A tryptophan on a β-strand, in a surface rich in glutamate and aspartate, marks this site on a bacterial TerB family tellurite resistance protein. All structures and binding effects described here are computed; none has been measured.

Target sequence: MKTGIANKKIEKIIALVEKEGVLAESLVQELTELRELALKEEDPLLAKVTRLSFEYLTENEAYDVQALWEEDEEGGEFPLEIDDKENLLNLLNLMLKSDHKINREEIKDYRTALKEELY

Starting minibinder, 71 residues: QITEDDLTEPPTFEQVEQLLQTMSPQALRRVVARKYGRKAVYRVHRFQREIRKAGGDPAALAALRREFAGR

In the starting model, binder helix 3 sets Arg38, Val41 and Tyr42 against that tryptophan, target Trp69, and continues across the site with His45, Arg46, Arg49 and Arg52. Helix 2 adds contacts through Gln26 and Arg30. Each design makes substitutions in the best binder so far, called the template, and is compared with it.

## Design 1: Glu4 and Gln21

With Glu4 to Pro and Gln21 to Arg, predicted affinity comes out ahead of the template's. Neither position 4, in a loop, nor position 21, in helix 1, touches the target steadily before or after, so contacts do not explain the gain. Both substitutions are carried forward.

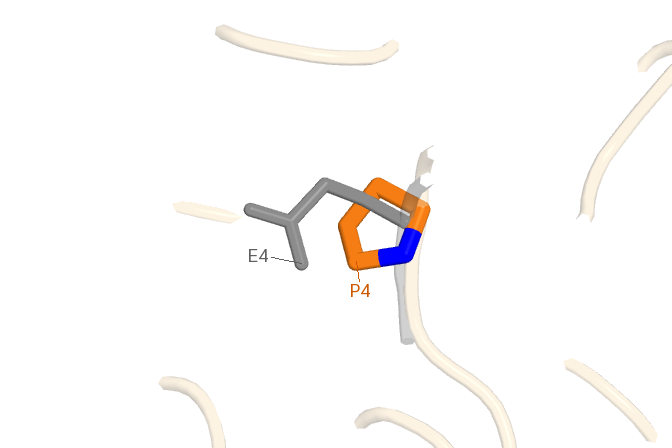
Glu4 to Pro, with the old side chain gray and the new one orange; target residues, otherwise blue, are too distant to appear. These views use one predicted model apiece and draw its polar contacts as dashes; some don't hold up in repeat predictions, and the text doesn't count them.

## Design 2: Arg49

In predicted binding, the Arg49 to Tyr variant is impaired. This helix 3 arginine hydrogen-bonds to target Tyr56, lies against Tyr56 and Asn60, and forms salt bridges with Asp64 and Glu117. Tyrosine instead hydrogen-bonds to Asn60 and the backbone of Glu59 and Asn60, while binder Ala33 gains contact with target Trp69. The rigid ring may fit poorly beside Tyr56, and Arg49 stays.

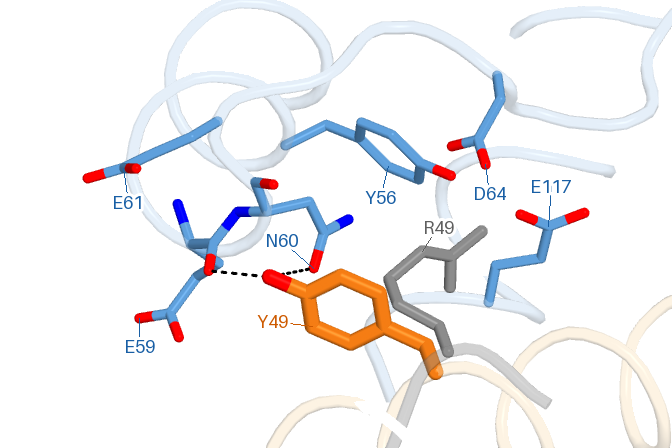
Arg49 to Tyr, with target Tyr56, Glu59, Asn60, Asp64 and Glu117.

## Design 3: Ala27 and Tyr36

Ala27 to Asp and Tyr36 to Phe are evaluated together, and the result is a tighter predicted binder than the template. Both lie in helix 2, without lasting target contact in either form. The effect may be indirect, and this design cannot apportion it. Both enter the template.

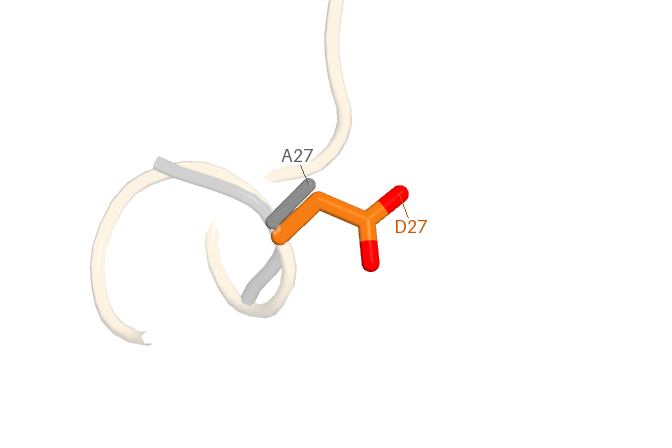
Ala27 to Asp, with no target residue near enough to draw.

## Design 4: Tyr42 and His45

Changing Tyr42 to Arg and His45 to Arg severely hurts predicted binding. In the template's helix 3, Tyr42 rests on target Trp69, Ala113 and Glu116, while His45 fits against Asp64, Val65 and Glu117 and hydrogen-bonds to the last. The variant cannot be placed reliably on the target and is dropped. Positive charge apparently cannot replace the fit of these rings, even on an acidic surface.

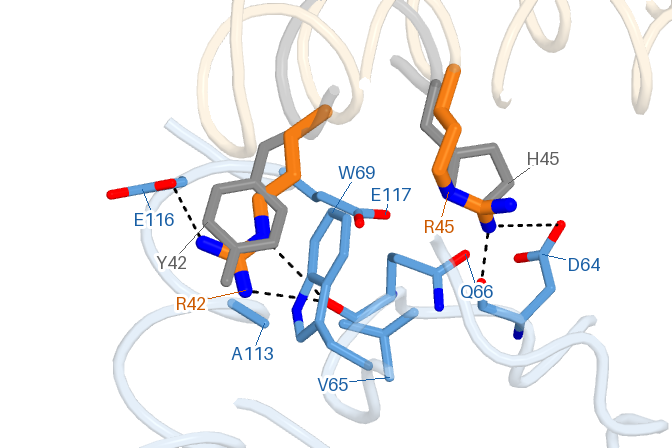
Tyr42 to Arg and His45 to Arg, with target Asp64, Trp69, Glu116 and Glu117.

## Design 5: Val44

With Val44 to Ala, the binder is expected to bind much as before. Neither side chain engages the target from this helix 3 position, which may explain the tolerance, although binder Lys53 loses its hydrogen bond to target Asn60. The template keeps valine.

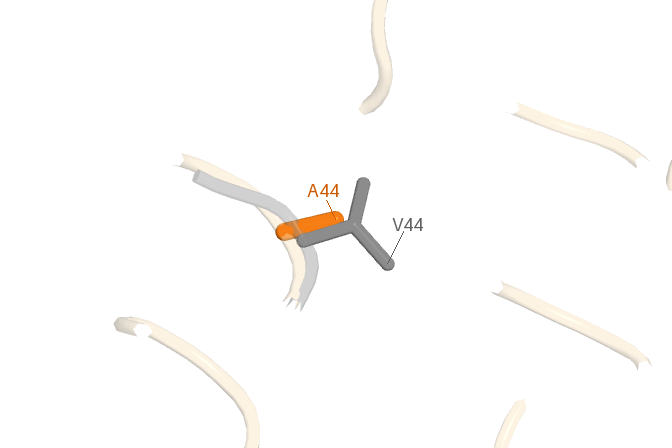
Val44 to Ala, with no target residue in range.

## Design 6: Arg29 and Lys39

The modelled affinity of the Arg29 to Thr, Lys39 to Asn variant falls behind the template's. Arg29 in helix 2 only grazes target Gln66 and Pro79, as Lys39 in helix 3 does Glu116. Threonine settles against Pro79, while asparagine finds no steady partner.

Binder Gln26, Arg30 and Tyr42 lose contact with target Glu81, Pro79 and Trp69, respectively, though Tyr42 gains Glu117 and binder His45 gains Gln66. This shift, or the loss of positive charge near an acidic target, may be responsible. Neither substitution is kept.

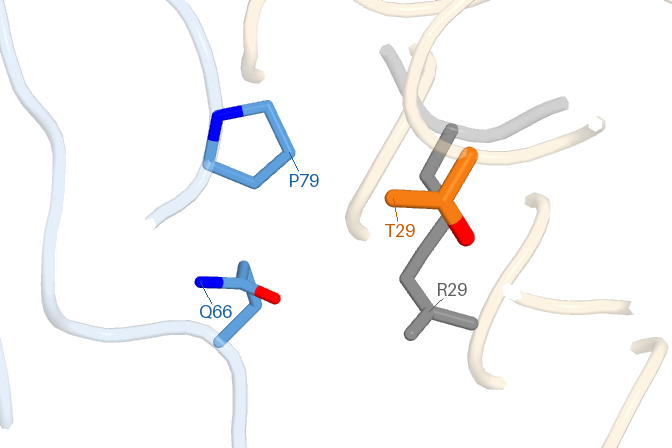
Arg29 to Thr, with target Gln66 and Pro79.

## Design 7: Arg38

As for computed binding, the Arg38 to Phe variant is greatly impaired. From helix 3, arginine lies on target Trp69 and forms salt bridges with Glu77 and Asp109. Phenylalanine yields no dependable model of the complex, plausibly because an uncharged ring cannot pair with those carboxylates. Arg38 stays.

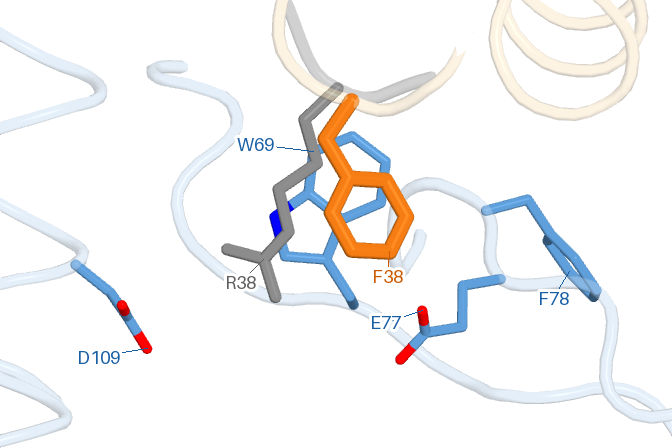
Arg38 to Phe, with target Trp69, Glu77, Phe78 and Asp109.

## Design 8: Arg30 and Lys53

Under evaluation are Arg30 to Phe and Lys53 to Tyr, which give a looser predicted binder. Position 30 in helix 2 moves its contact from target Pro79 to Phe78. In helix 3, Lys53 hydrogen-bonds to target Asn60 and the Glu59 backbone, whereas tyrosine leans on Asn60 and bonds to its backbone. The rings may not repay the lost positive charges, though the substitutions are not tested separately. Both are discarded.

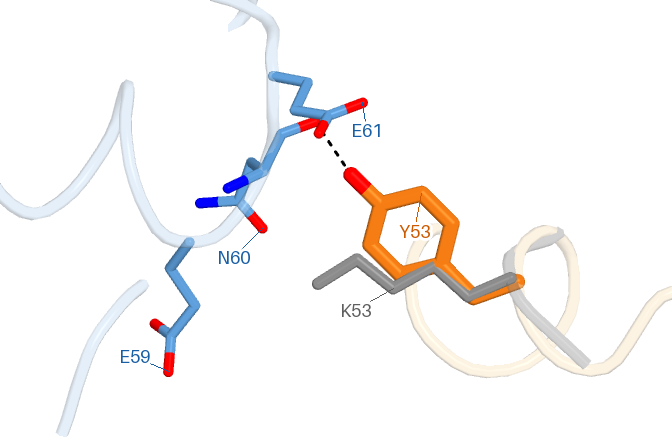
Lys53 to Tyr, with target Glu59, Asn60 and Glu61.

## Design 9: Arg38

The Arg38 to Lys change hurts predicted binding. Lysine preserves the contact with target Trp69 and the salt bridge to Glu77, but not the bridge to Asp109. Charge alone seems insufficient: arginine's longer side chain and flat guanidinium group probably suit a ring flanked by acids better. The template is unchanged.

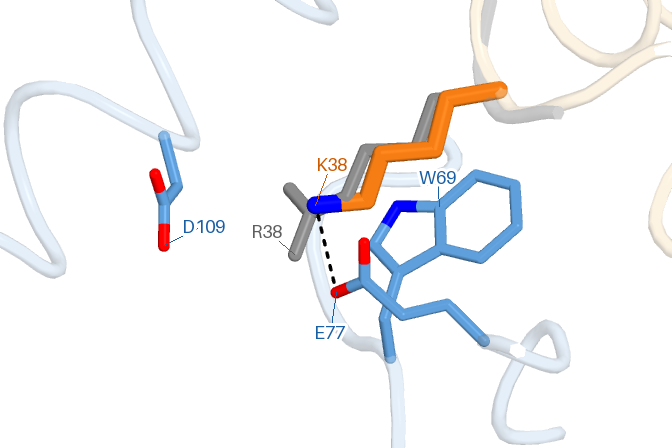
Arg38 to Lys, with target Trp69, Glu77 and Asp109.

## Design 10: His45

With His45 to Ser, the binder is expected to hold the target less avidly. Serine still touches and hydrogen-bonds to target Glu117 but no longer reaches Asp64 or Val65. Binder Arg29 and Tyr42 gain contacts with target Gln66 and Thr112, while binder Lys53 loses its bond to the Glu59 backbone. Histidine, which is retained, appears to contribute shape as well as hydrogen bonding.

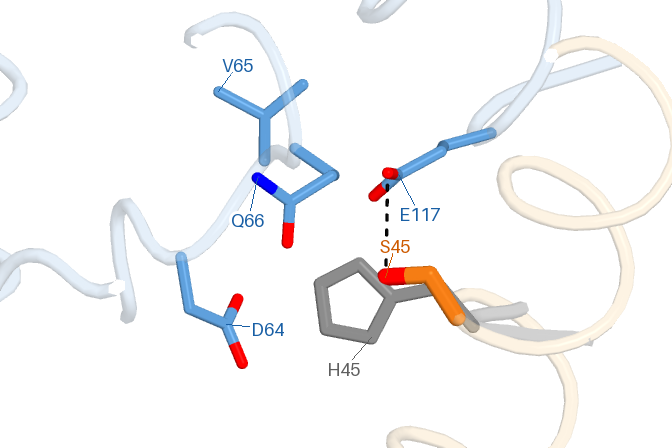
His45 to Ser, with target Asp64, Val65, Gln66 and Glu117.

## Design 11: Asp27 and Val44

Set against the template, the computed affinity of the Asp27 to Ala, Val44 to Ala variant comes out behind. Neither position contacts the target steadily, before or after. Elsewhere, despite some new contacts, binder Arg49 loses its salt bridge to target Asp64, and binder Lys53 its hydrogen bonds to Glu59 and Asn60. Since Val44 to Ala alone is about neutral, removing Asp27 is the likelier cause, by a route that remains unclear. Neither substitution is adopted.

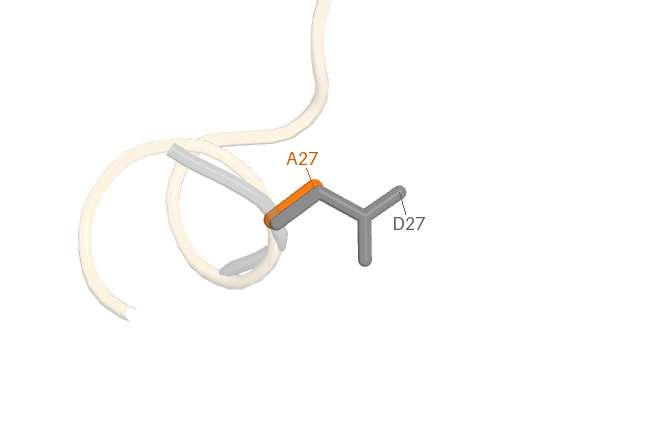
Asp27 to Ala, with no target residue close enough to show.

## Design 12: Arg46

In modelled binding, the Arg46 to Gly variant is impaired. This helix 3 arginine rests against target Tyr119 and hydrogen-bonds to its backbone; glycine makes no lasting contact. Neighbouring contacts rearrange, with binder Arg49 losing its bridge to target Asp64. Glycine may both remove useful packing and loosen the helix, and it is not kept.

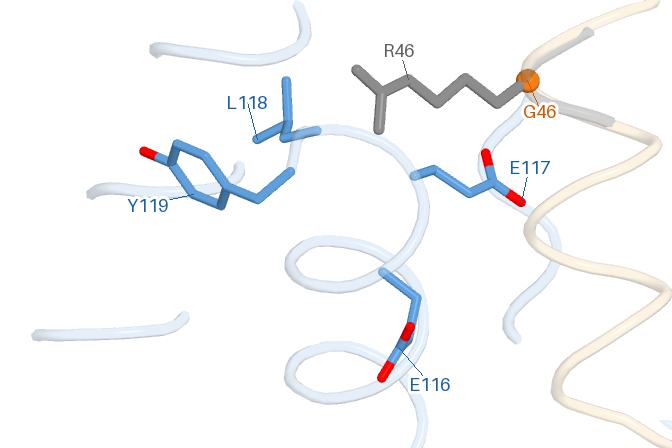
Arg46 to Gly, with target Glu116, Glu117, Leu118 and Tyr119.

## Design 13: His45 and Arg46

Here His45 to Leu and Arg46 to His are evaluated, and the binder is predicted to be far looser than the template. The original residues span target Asp64, Val65, Glu117 and Tyr119, but the variant has no trustworthy bound arrangement. Leucine's inability to hydrogen-bond to Glu117 may contribute, although either substitution could be at fault. Both are dropped.

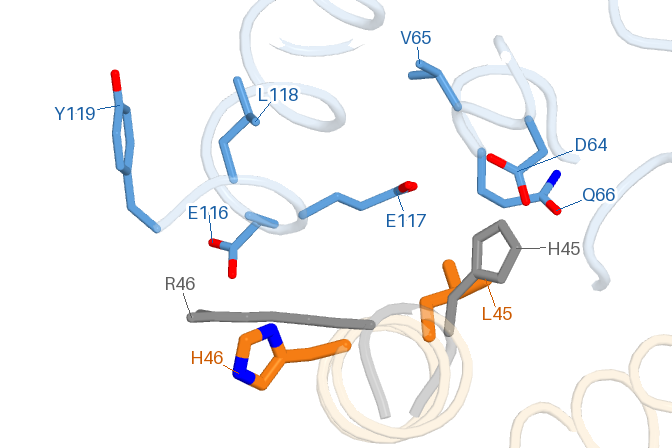
His45 to Leu and Arg46 to His, with target Asp64, Val65, Glu117 and Tyr119.

## Design 14: Arg49

The Arg49 to Leu change helps predicted binding. Leucine stays against target Tyr56 and Asn60 while giving up the hydrogen bond to Tyr56 and the salt bridges to Asp64 and Glu117. Binder Lys53 also loses its hydrogen bonds to target Glu59 and Asn60.

Exposed salt bridges often yield little once the cost of shedding water is paid. Compact nonpolar packing on Tyr56, a contact the tyrosine variant lacks, may be worth more. Leu49 joins the template.

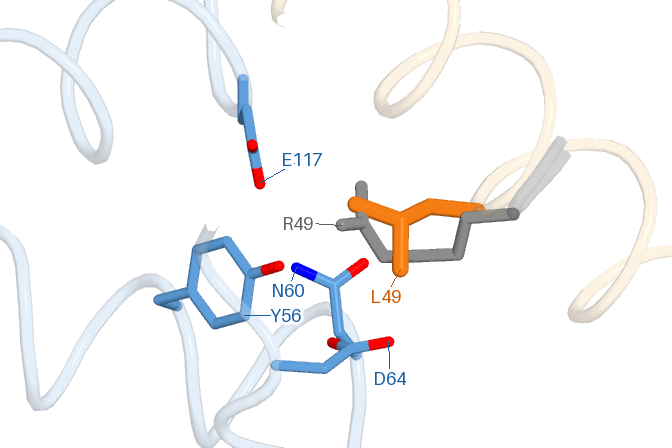
Arg49 to Leu, with target Tyr56, Asn60, Asp64 and Glu117.

## Design 15: Tyr42 and His45

With Tyr42 to Arg and His45 to Phe, the binder is expected to bind far less avidly. Arg42 still meets target Trp69 and forms a salt bridge with Glu116, but leaves Ala113. Phe45 lies against target Asp64, Gln66 and Glu117 without the hydrogen bonds that histidine now makes to Asp64 and Glu117. Among other shifts, binder Gln26 and Ala33 lose target Glu81 and Trp69. Covering carboxylates with a nonpolar ring may be costly, but that effect is not isolated. The template stands.

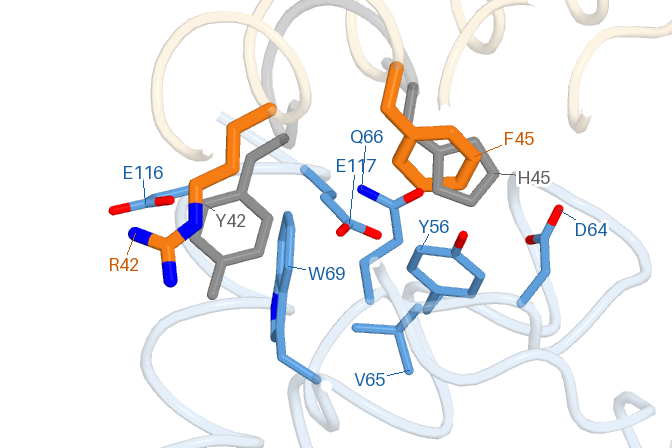
Tyr42 to Arg and His45 to Phe, with target Asp64, Gln66, Trp69, Glu116 and Glu117.

## Design 16: Arg46

The predicted affinity of the Arg46 to Leu variant comes out about even with the template's. Leucine keeps arginine's contact with target Glu117 but loses Tyr119, including the backbone hydrogen bond. Taken with the glycine result, this suggests that a helix-favoring side chain of some bulk matters more than charge here. Arg46 remains.

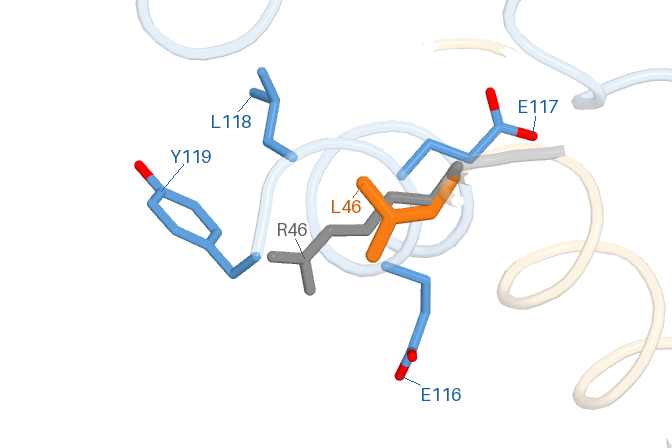
Arg46 to Leu, with target Glu116, Glu117, Leu118 and Tyr119.

## The final design and the target's preferences

The best binder is design 14, which carries Glu4 to Pro, Gln21 to Arg, Ala27 to Asp, Tyr36 to Phe and Arg49 to Leu. It is predicted to bind far better than the starting design, with a confidently modelled interface.

Final sequence: QITPDDLTEPPTFEQVEQLLRTMSPQDLRRVVARKFGRKAVYRVHRFQLEIRKAGGDPAALAALRREFAGR

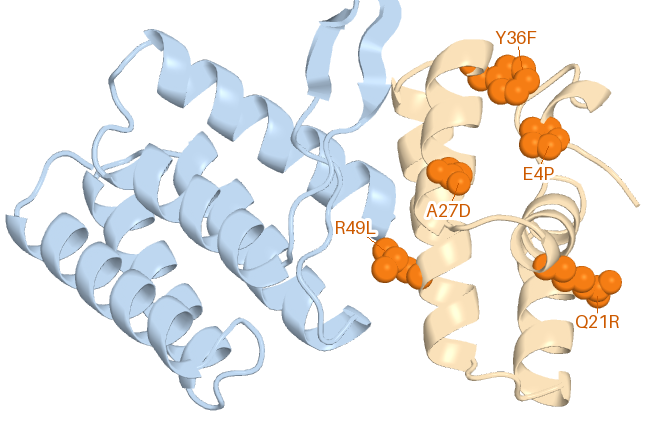
The final complex, with the target pale blue, the binder pale orange and side chains that differ from the start as orange spheres.

The predictions favor an interface carried by binder helix 3. They prefer arginine at 38, meeting target Trp69 and Glu77, and retain tyrosine at 42 across Trp69, Ala113 and Glu116, although that position is never varied alone. At binder position 45 they favor histidine, a polar ring between target Asp64 and Glu117, and at 49 leucine against Tyr56 and Asn60. Position 46 accepts arginine or leucine. Away from the interface, binder Asp27 seems worth keeping.

They disfavor lysine or phenylalanine at 38, serine at 45, glycine at 46, tyrosine at 49, and especially replacing His45 together with Tyr42 or Arg46. The paired removals of peripheral positive charges also fare poorly. Acidic as this target is, the models suggest that a salt bridge helps only where the side chain also fits.